Engineer: The surface covered here is a tryptophan-bearing helix and its neighbouring loops on an RNase A-like domain-containing protein from Serratia. The binder is an antibody Fv.

Target: MHGAKAKEELAARLKSTEHLVRKPNAVSSFSNINLAEASISNALKVNKEWIKLWAAGQPRHNLVIAYDTGKVIGYTLFRGSDKLVNATKVKVVLKYETYNGKSYYILTAFPEV

Starting design: VH: DVQLQESGPSLVKPSQTLSLTCSVTGDTFFLEEWSWIRKFPGNRLEYMGFVKSDGKTGYNPSLKSRISITRDTSKNQYYLDLNSVTTEDTATYYCANGIGDYWGQGTLVTVSA VL: DIVLTQSPATLSVTPGNSVSLSCRASQSVIIFLHWYQQKSHESPRLLIKYVRQLQSGIPSRFSGSGSGTDFTLSINSVETEDFGMYFCQQDKGDPVTFGGGTKLEIK

The predicted pose of the binder on its target:
């Protein structure tokens, strides 16, 4: 997804939430699925030991991990702006839940400026 | 950007119920837990309890016979009720999310005859 | 309850020097140990979560270390804006508890 089409899609996502009580201040998208998978995989790898310690403690809260890839992996559009901002960081949100023999899973992931 | 604001009475008489409201605005998409914490004279902090977006609660055992934390998700408001107060409940009361990424400004409640 | 003991209670420091603040837990909290700063007339501010994860907007002169029962908040080259109260908090056990705090003041 490139350029003007990416901006239109993100702007539509912002508009679709405009009347919500808990509306987001920004929306973001990865440039493509390969960058998303690589970025998420790297974030998990770099944080592997910490994720293990977190999960072993039967945590009460989600864990947010981050990784700065050093390159553009996606775009962010802020509410009130008409310009895409390059994102080089990935955030991955892990939820602790004992389900199907697993203790946690990726709830969501997104690029961040 | 998330803002929390406590509201309620600043003076409560012994044996009455202390009732406070936490009003939350902003981008709270990934925030699932809302807590009440109080700070006594002398800088001692006490975690009082929480309510999650799904309605689950947890209370400090020292307060569990007197405390109720509830929510109204349509208003994005969270409530503290503390029954049968004494002068020892005089404190500054804060609402916060989960681990405490965001805090309200705090409201001083004095319990006095 | 898990008791968090902070030491020293008061730490006097000349700006530009480095300090370490201690937090000791009565039983293991693994990595479920977080640090807050509270300045006069302000709400607490989260500095570090999970021992070492520096929060956005917090200067890199702040860092955390430790695991299990012994934890340290370090401030390299203290600035005048850093004076105030510092609290540790654990959320491994029920109830969540805070330490008694360390007051960082100008020498």
């Amino acid at each position: 997804m490139h350029g003007a089409k990416a901006k239109e899609e993100l702007a539509a996502r912002l508009k679709s939430t405009e009347h919500l009580v808990r509306k987001p201040n920004a929306v973001s998208s990865f440039s493509n699925i390969n960058l998303a998978e690589a970025s998420i995989s790297n974030a998990l790898k770099v944080n592997k030991e910490w994720i293990k310690l977190w999960a072993a403690g039967q945590p009460r809260h989600n864990l947010v991990i981050a990784y700065d890839t050093g390159k553009v992996i996606g775009y962010t559009l802020f509410r009130g702006s008409d310009k895409l901002v390059n994102a080089t960081k990935v955030k991955v949100v892990l939820k602790y839940e004992t389900y199907n023999g697993k203790s946690y899973y990726i709830l969501t992931a997104f690029p961040e400026v | 950007d998330v803002q929390l604001q406590e509201s309620g009475p600043s003076l409560v008489k012994p044996s009455q119920t202390l009732s406070l409201t936490c009003s939350v605005t902003g981008d709270t998409f990934f925030l699932e837990e809302w807590s009440w914490i109080r700070k006594f004279p002398g800088n001692r902090l006490e975690y009082m309890g929480f309510v999650k977006s799904d309605g689950k609660t947890g209370y400090n055992p020292s307060l569990k016979s007197r405390i109720s934390i509830t929510r109204d998700t349509s208003k994005n408001q969270y409530y503290l009720d503390l029954n049968s107060v004494t002068t020892e409940d005089t404190a500054t009361y804060y609402c916060a999310n989960g681990i405490g990424d965001y805090w309200g400004q705090g409201t001083l409640v004095t319990v006095s005859a | 309850d898990i008791v968090l003991t902070q030491s020293p209670a008061t730490l006097s420091v000349t700006p530009g020097n480095s300090v370490s603040l201690s937090c000791r837990a009565s039983q293991s909290v693994i990595i479920f140990l977080h640090w807050y700063q509270q300045k006069s007339h302000e709400s607490p501010r989260l500095l570090i979560k999970y021992v070492r994860q520096l929060q956005s907007g917090i200067p890199s002169r702040f860092s955390g270390s430790g695991s299990g029962t012994d934890f340290t908040l370090s401030i390299n080259s203290v600035e005048t804006e850093d004076f105030g109260m510092y609290f540790c908090q654990q959320d491994k056990g029920d109830p969540v508890t805070f330490g008694g705090g360390t007051k960082l003041e100008i020498k």

Analyst: All structures and binding changes here are computed, and none is measured. H: and L: mark the binder's heavy and light chains, numbered sequentially along each; unprefixed residues are the target's. The light chain lies against helix residues W50, L53, W54 and G57. Both chains reach the following loop, around R60 and H61, and the heavy chain extends to R22 and K95. This design is our reference until a variant beats it.

Engineer: What verdict would you give H:F50Q/H:G98S/L:Y50L for binding the target?

Analyst: Neutral; predicted binding is flat. H:Q50 gives up a marginal touch on R60, while H:S98 grazes R60 instead of H61. L:L50 loses the tyrosine's backbone hydrogen bond to W50, but keeps W54 and L63 and adds H61. The pose shifts, bringing more light-chain contacts to H61 and N62 while heavy-chain contacts go, including H:E32's salt bridge with K95. Gains and losses may cancel.

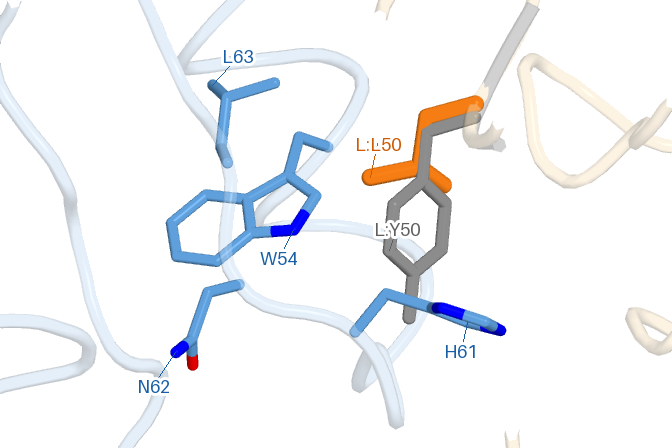
L:Y50L near W54, H61, N62 and L63, with the old binder laid onto the new pose, the old side chain gray, the new one orange and target residues blue. Each close-up shows one of several predicted models, with close polar atoms joined by dashes; the discussion ignores those that don't recur across predictions.

Engineer: Would H:F30E/L:I30L/L:G93F likely compromise the binder's hold on the target?

Analyst: Unlikely; the predicted hold stays the same. In CDR-H1, H:E30 rests on L107 where the phenylalanine rested on T108. L:L30 only skims L53, which the isoleucine packed against, and L:F93 finds no lasting partner. Hydrogen bonds appear elsewhere, to W54, R60 and H61, perhaps offsetting the lost contacts.

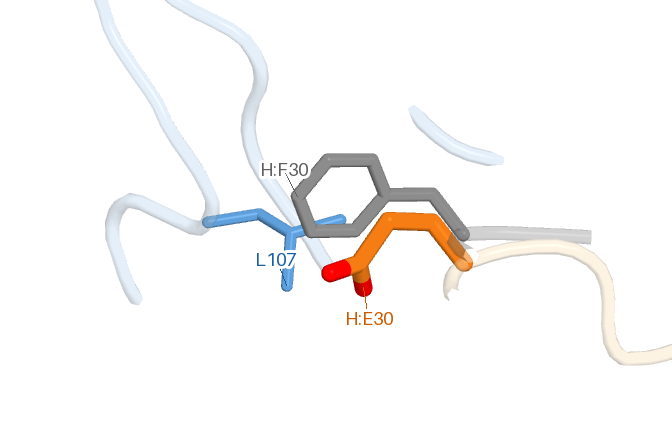
H:F30E near L107, with the old binder laid onto the new pose.

Engineer: What does H:F30D/H:I99S/L:F32H do to affinity?

Analyst: Raises it, in the prediction, so this becomes the reference. H:D30 leaves T108 without finding another partner, and H:S99 lies against H61 as the isoleucine did. In CDR-L1, L:H32 keeps the phenylalanine's packing on G57 and P59, and its polar ring hydrogen-bonds to the W54 backbone, which a phenyl ring cannot do. The pose shifts, with L:Y50 bonding to the H61 backbone instead of W50, and H:D1 reaching V21. No single replacement can take the credit.

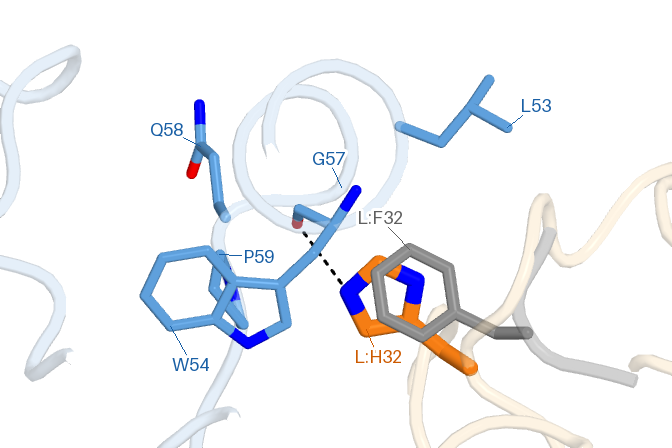
L:F32H with L53, W54, G57, Q58 and P59.

Engineer: And your verdict on L:Y50F?

Analyst: Neutral; modelled binding is level. This CDR-L2 ring still sits against W54, P59, H61 and L63. Without the hydroxyl, the bond to the H61 backbone goes, and L:D91 also slips off R60. I infer that the packing matters more here than that bond.

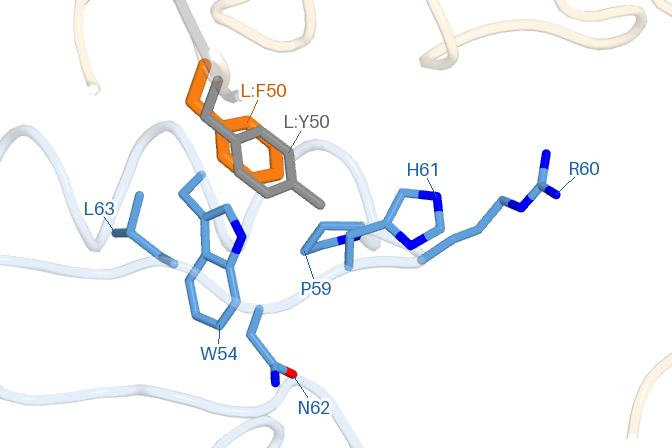
L:Y50F with W54, P59, R60, H61, N62 and L63.

Engineer: Would H:S99A weaken the hold?

Analyst: Unlikely; it is expected to stay the same. Alanine at this CDR-H3 position meets H61 just as serine does, so the hydroxyl seems dispensable.

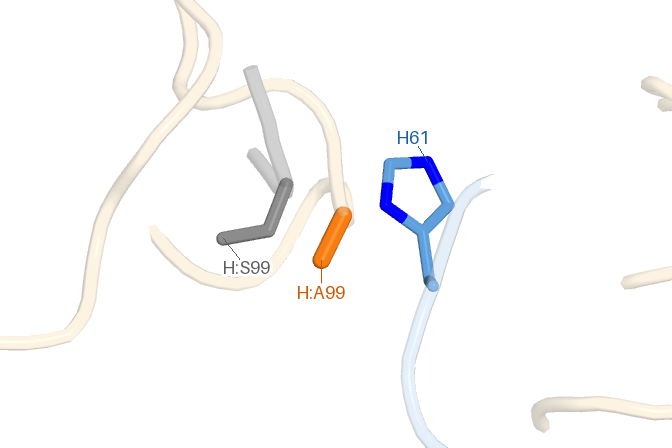
H:S99A beside H61.

Engineer: What does H:S99L do to affinity?

Analyst: Nothing meaningful; predicted affinity holds steady. Leucine also packs against H61. H:D101 gains a backbone hydrogen bond with R22, while L:D91 loses its packing on R60. With serine, alanine and leucine faring alike, the position appears tolerant.

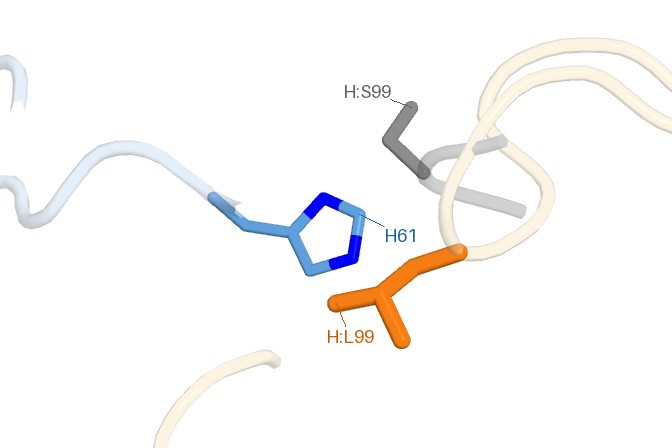
H:S99L beside H61.

Engineer: How would you judge L:I31E/L:Y50K/L:V51L?

Analyst: Very unfavourable; predicted binding drops sharply. In the reference, L:I31 covers W50, L53 and W54, L:Y50 spans W54 to L63, and L:V51 touches W50. The variant has no reliable modelled placement, so I cannot describe its contacts. Two charges against a largely hydrophobic surface would plausibly be costly, since burial strips them of water, but the three replacements cannot be separated.

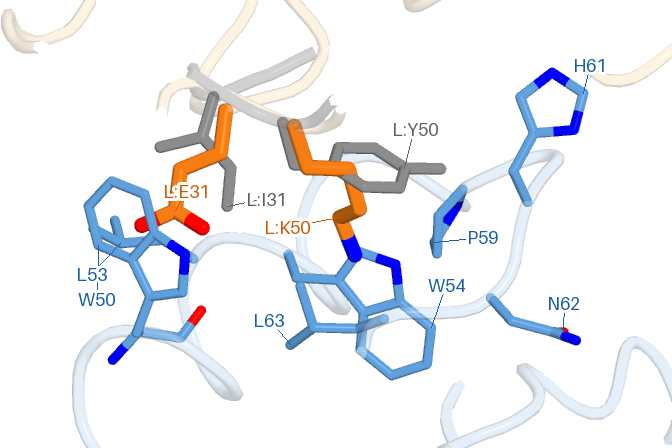
L:Y50K and L:I31E near W50, L53, W54, P59, H61, N62 and L63, with the variant laid onto the earlier design's pose.

Engineer: Is L:D91Y likely to compromise the hold?

Analyst: Yes, the prediction is a weaker hold. The CDR-L3 aspartate lies against R60 and hydrogen-bonds to H61, whereas tyrosine merely packs on H61. A small acidic group probably suits this arginine and histidine pair better than a bulky ring. The reference stays.

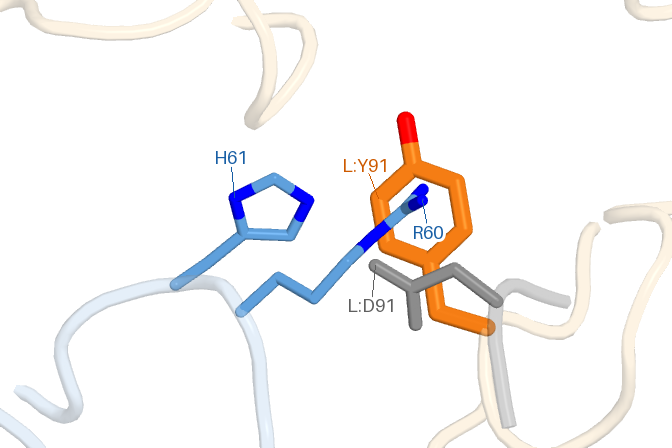
L:D91Y with R60 and H61.

Engineer: What happens to affinity with L:Q53E?

Analyst: It is predicted to rise, making this the reference. In CDR-L2, both glutamine and glutamate pack on V64 and hydrogen-bond to its backbone, so the contacts do not explain the gain. A carboxylate may be the stronger acceptor for a backbone NH, but that is conjecture.

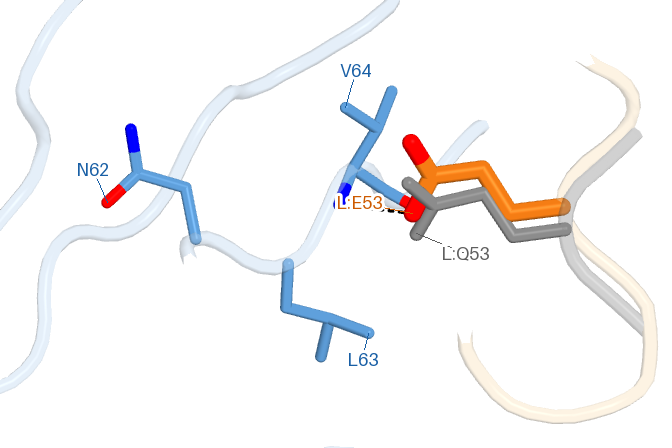
L:Q53E with N62, L63 and V64.

Engineer: What is your verdict on H:G98Q?

Analyst: Neutral; computed binding is flat. The CDR-H3 glycine bonds to H61 through its backbone. Glutamine instead packs on H61 and bonds to the R60 backbone, apparently an even exchange.

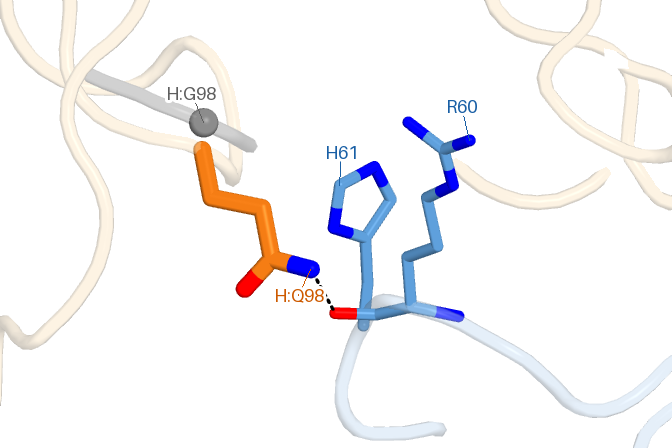
H:G98Q with R60 and H61.

Engineer: Would L:I31T loosen the hold?

Analyst: Yes, it is expected to, so we keep isoleucine. Threonine still reaches W50 and L53 but misses W54. L:H32 now packs on W54 but loses its bond to that backbone, L:Y50 gains packing on P59, and H:Y102 leaves R22. The smaller, more polar side chain probably covers the hydrophobic helix face less well.

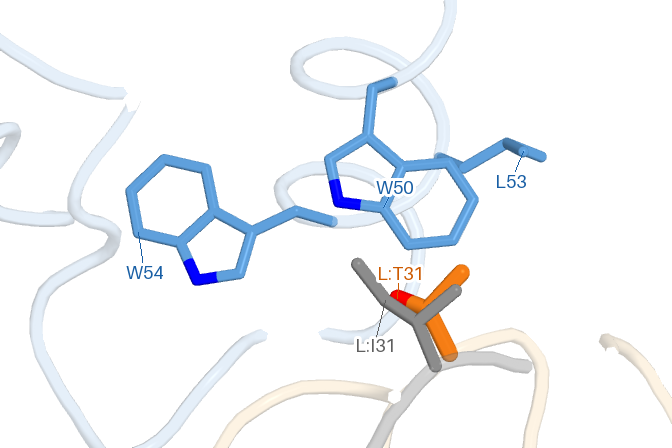
L:I31T with W50, L53 and W54.

Engineer: How does L:K92R affect affinity?

Analyst: Not meaningfully; modelled affinity holds steady. The CDR-L3 lysine rests on G57, while arginine keeps the charge and only brushes it. That contact seems to count for little.

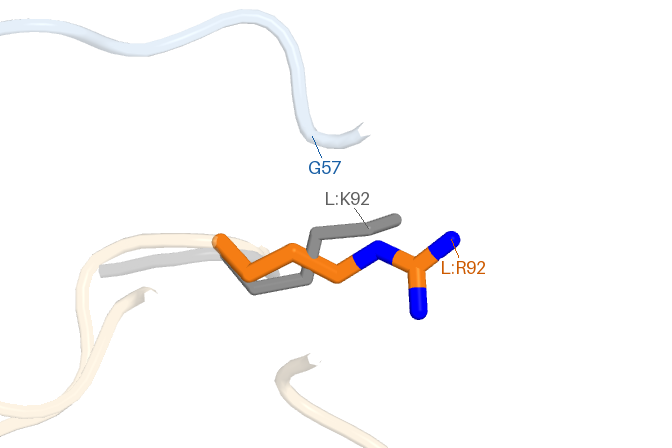
L:K92R beside G57.

Engineer: What verdict does H:E33R get?

Analyst: Neutral; predicted binding hardly moves. In CDR-H1, a salt bridge with R60 gives way to two positive charges close together, normally a penalty. However, L:D94 picks up a salt bridge with R60, which may compensate.

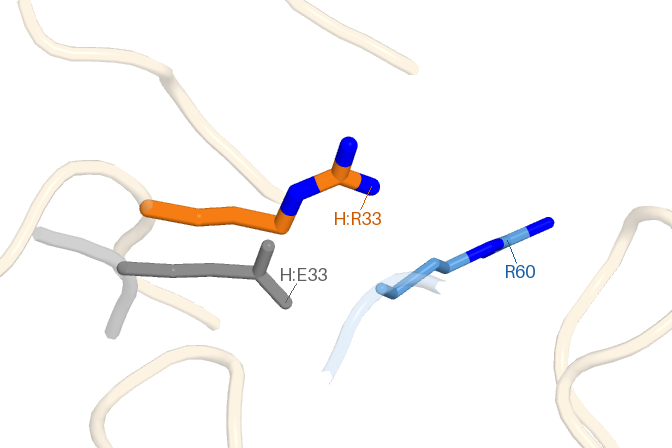
H:E33R beside R60.

Engineer: Would H:G98L compromise the hold?

Analyst: Unlikely; the hold is predicted to tighten, and this becomes the reference. Leucine loses glycine's backbone bond and scarcely meets H61, and H:S99 leaves H61 too. The gains lie elsewhere: H:D30 forms a salt bridge with K95, H:G100 makes a backbone hydrogen bond with R22, and H:D1 packs on L20. The effect looks indirect, perhaps through how CDR-H3 settles.

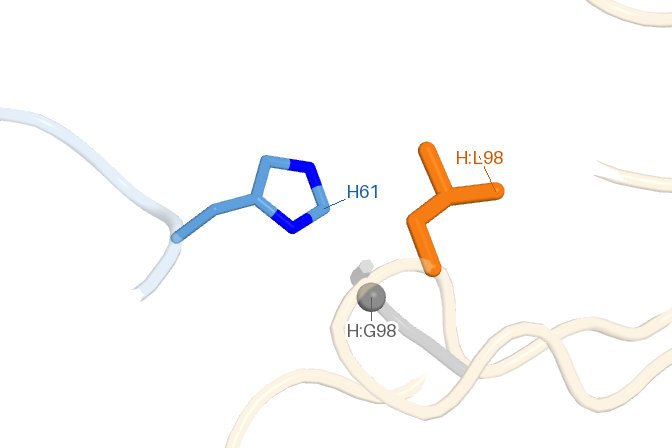
H:G98L beside H61.

Engineer: What does H:L98H do to affinity?

Analyst: Lowers it, by prediction, so leucine stays. Histidine makes more local contact, packing on R60 and H61 and hydrogen-bonding to R60. Yet the H:D30 salt bridge with K95 goes, along with the bonds from H:G100 to R22 and L:K49 to the N62 backbone. As with glutamine, engaging this loop directly brings no predicted gain, and here it may come at the expense of contacts farther away.

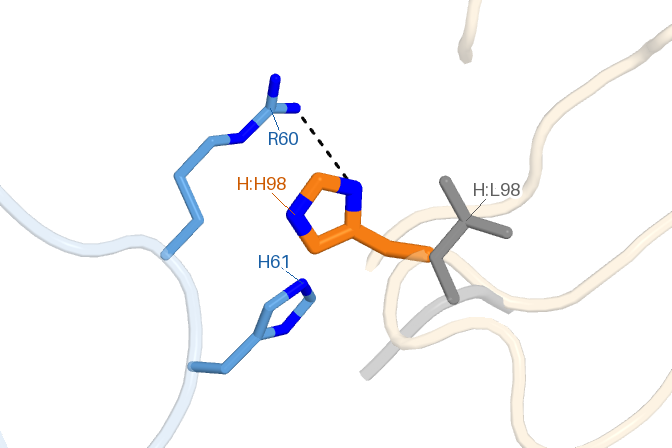
H:L98H with R60 and H61.

Engineer: Which design comes out best overall?

Analyst: The one carrying H:F30D/H:G98L/H:I99S/L:F32H/L:Q53E. Its predicted binding is far better than the starting design's, and its interface is modelled with confidence.

Final design: VH: DVQLQESGPSLVKPSQTLSLTCSVTGDTFDLEEWSWIRKFPGNRLEYMGFVKSDGKTGYNPSLKSRISITRDTSKNQYYLDLNSVTTEDTATYYCANLSGDYWGQGTLVTVSA VL: DIVLTQSPATLSVTPGNSVSLSCRASQSVIIHLHWYQQKSHESPRLLIKYVRELQSGIPSRFSGSGSGTDFTLSINSVETEDFGMYFCQQDKGDPVTFGGGTKLEIK

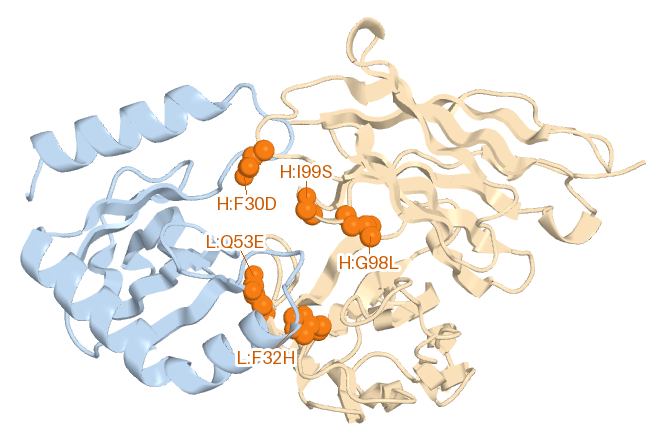
The whole final complex, with the target pale blue, the binder pale orange and side chains that differ from the start as orange spheres.

Engineer: So what does this target want from a binder?

Analyst: The predictions favour hydrophobic cover for W50, L53 and W54, with isoleucine at L:31 and an aromatic ring, tyrosine or phenylalanine, at L:50 bridging to H61 and L63. Exposed target backbone takes polar partners: glutamate at L:53 for V64, and histidine at L:32 for W54, though that replacement is never isolated.

Around R60 and H61, they favour aspartate over tyrosine at L:91. H:E33 and L:D94 also pair with R60, although H:E33 is replaceable. Leucine does best at H:98, seemingly by letting the heavy chain engage R22 and K95, while H:99 and L:92 tolerate the changes tried.

They argue against threonine at L:31, histidine in place of leucine at H:98 and, with less certainty about the cause, charges on the hydrophobic helix face. An extra local contact is worth having only if the rest of the interface survives it.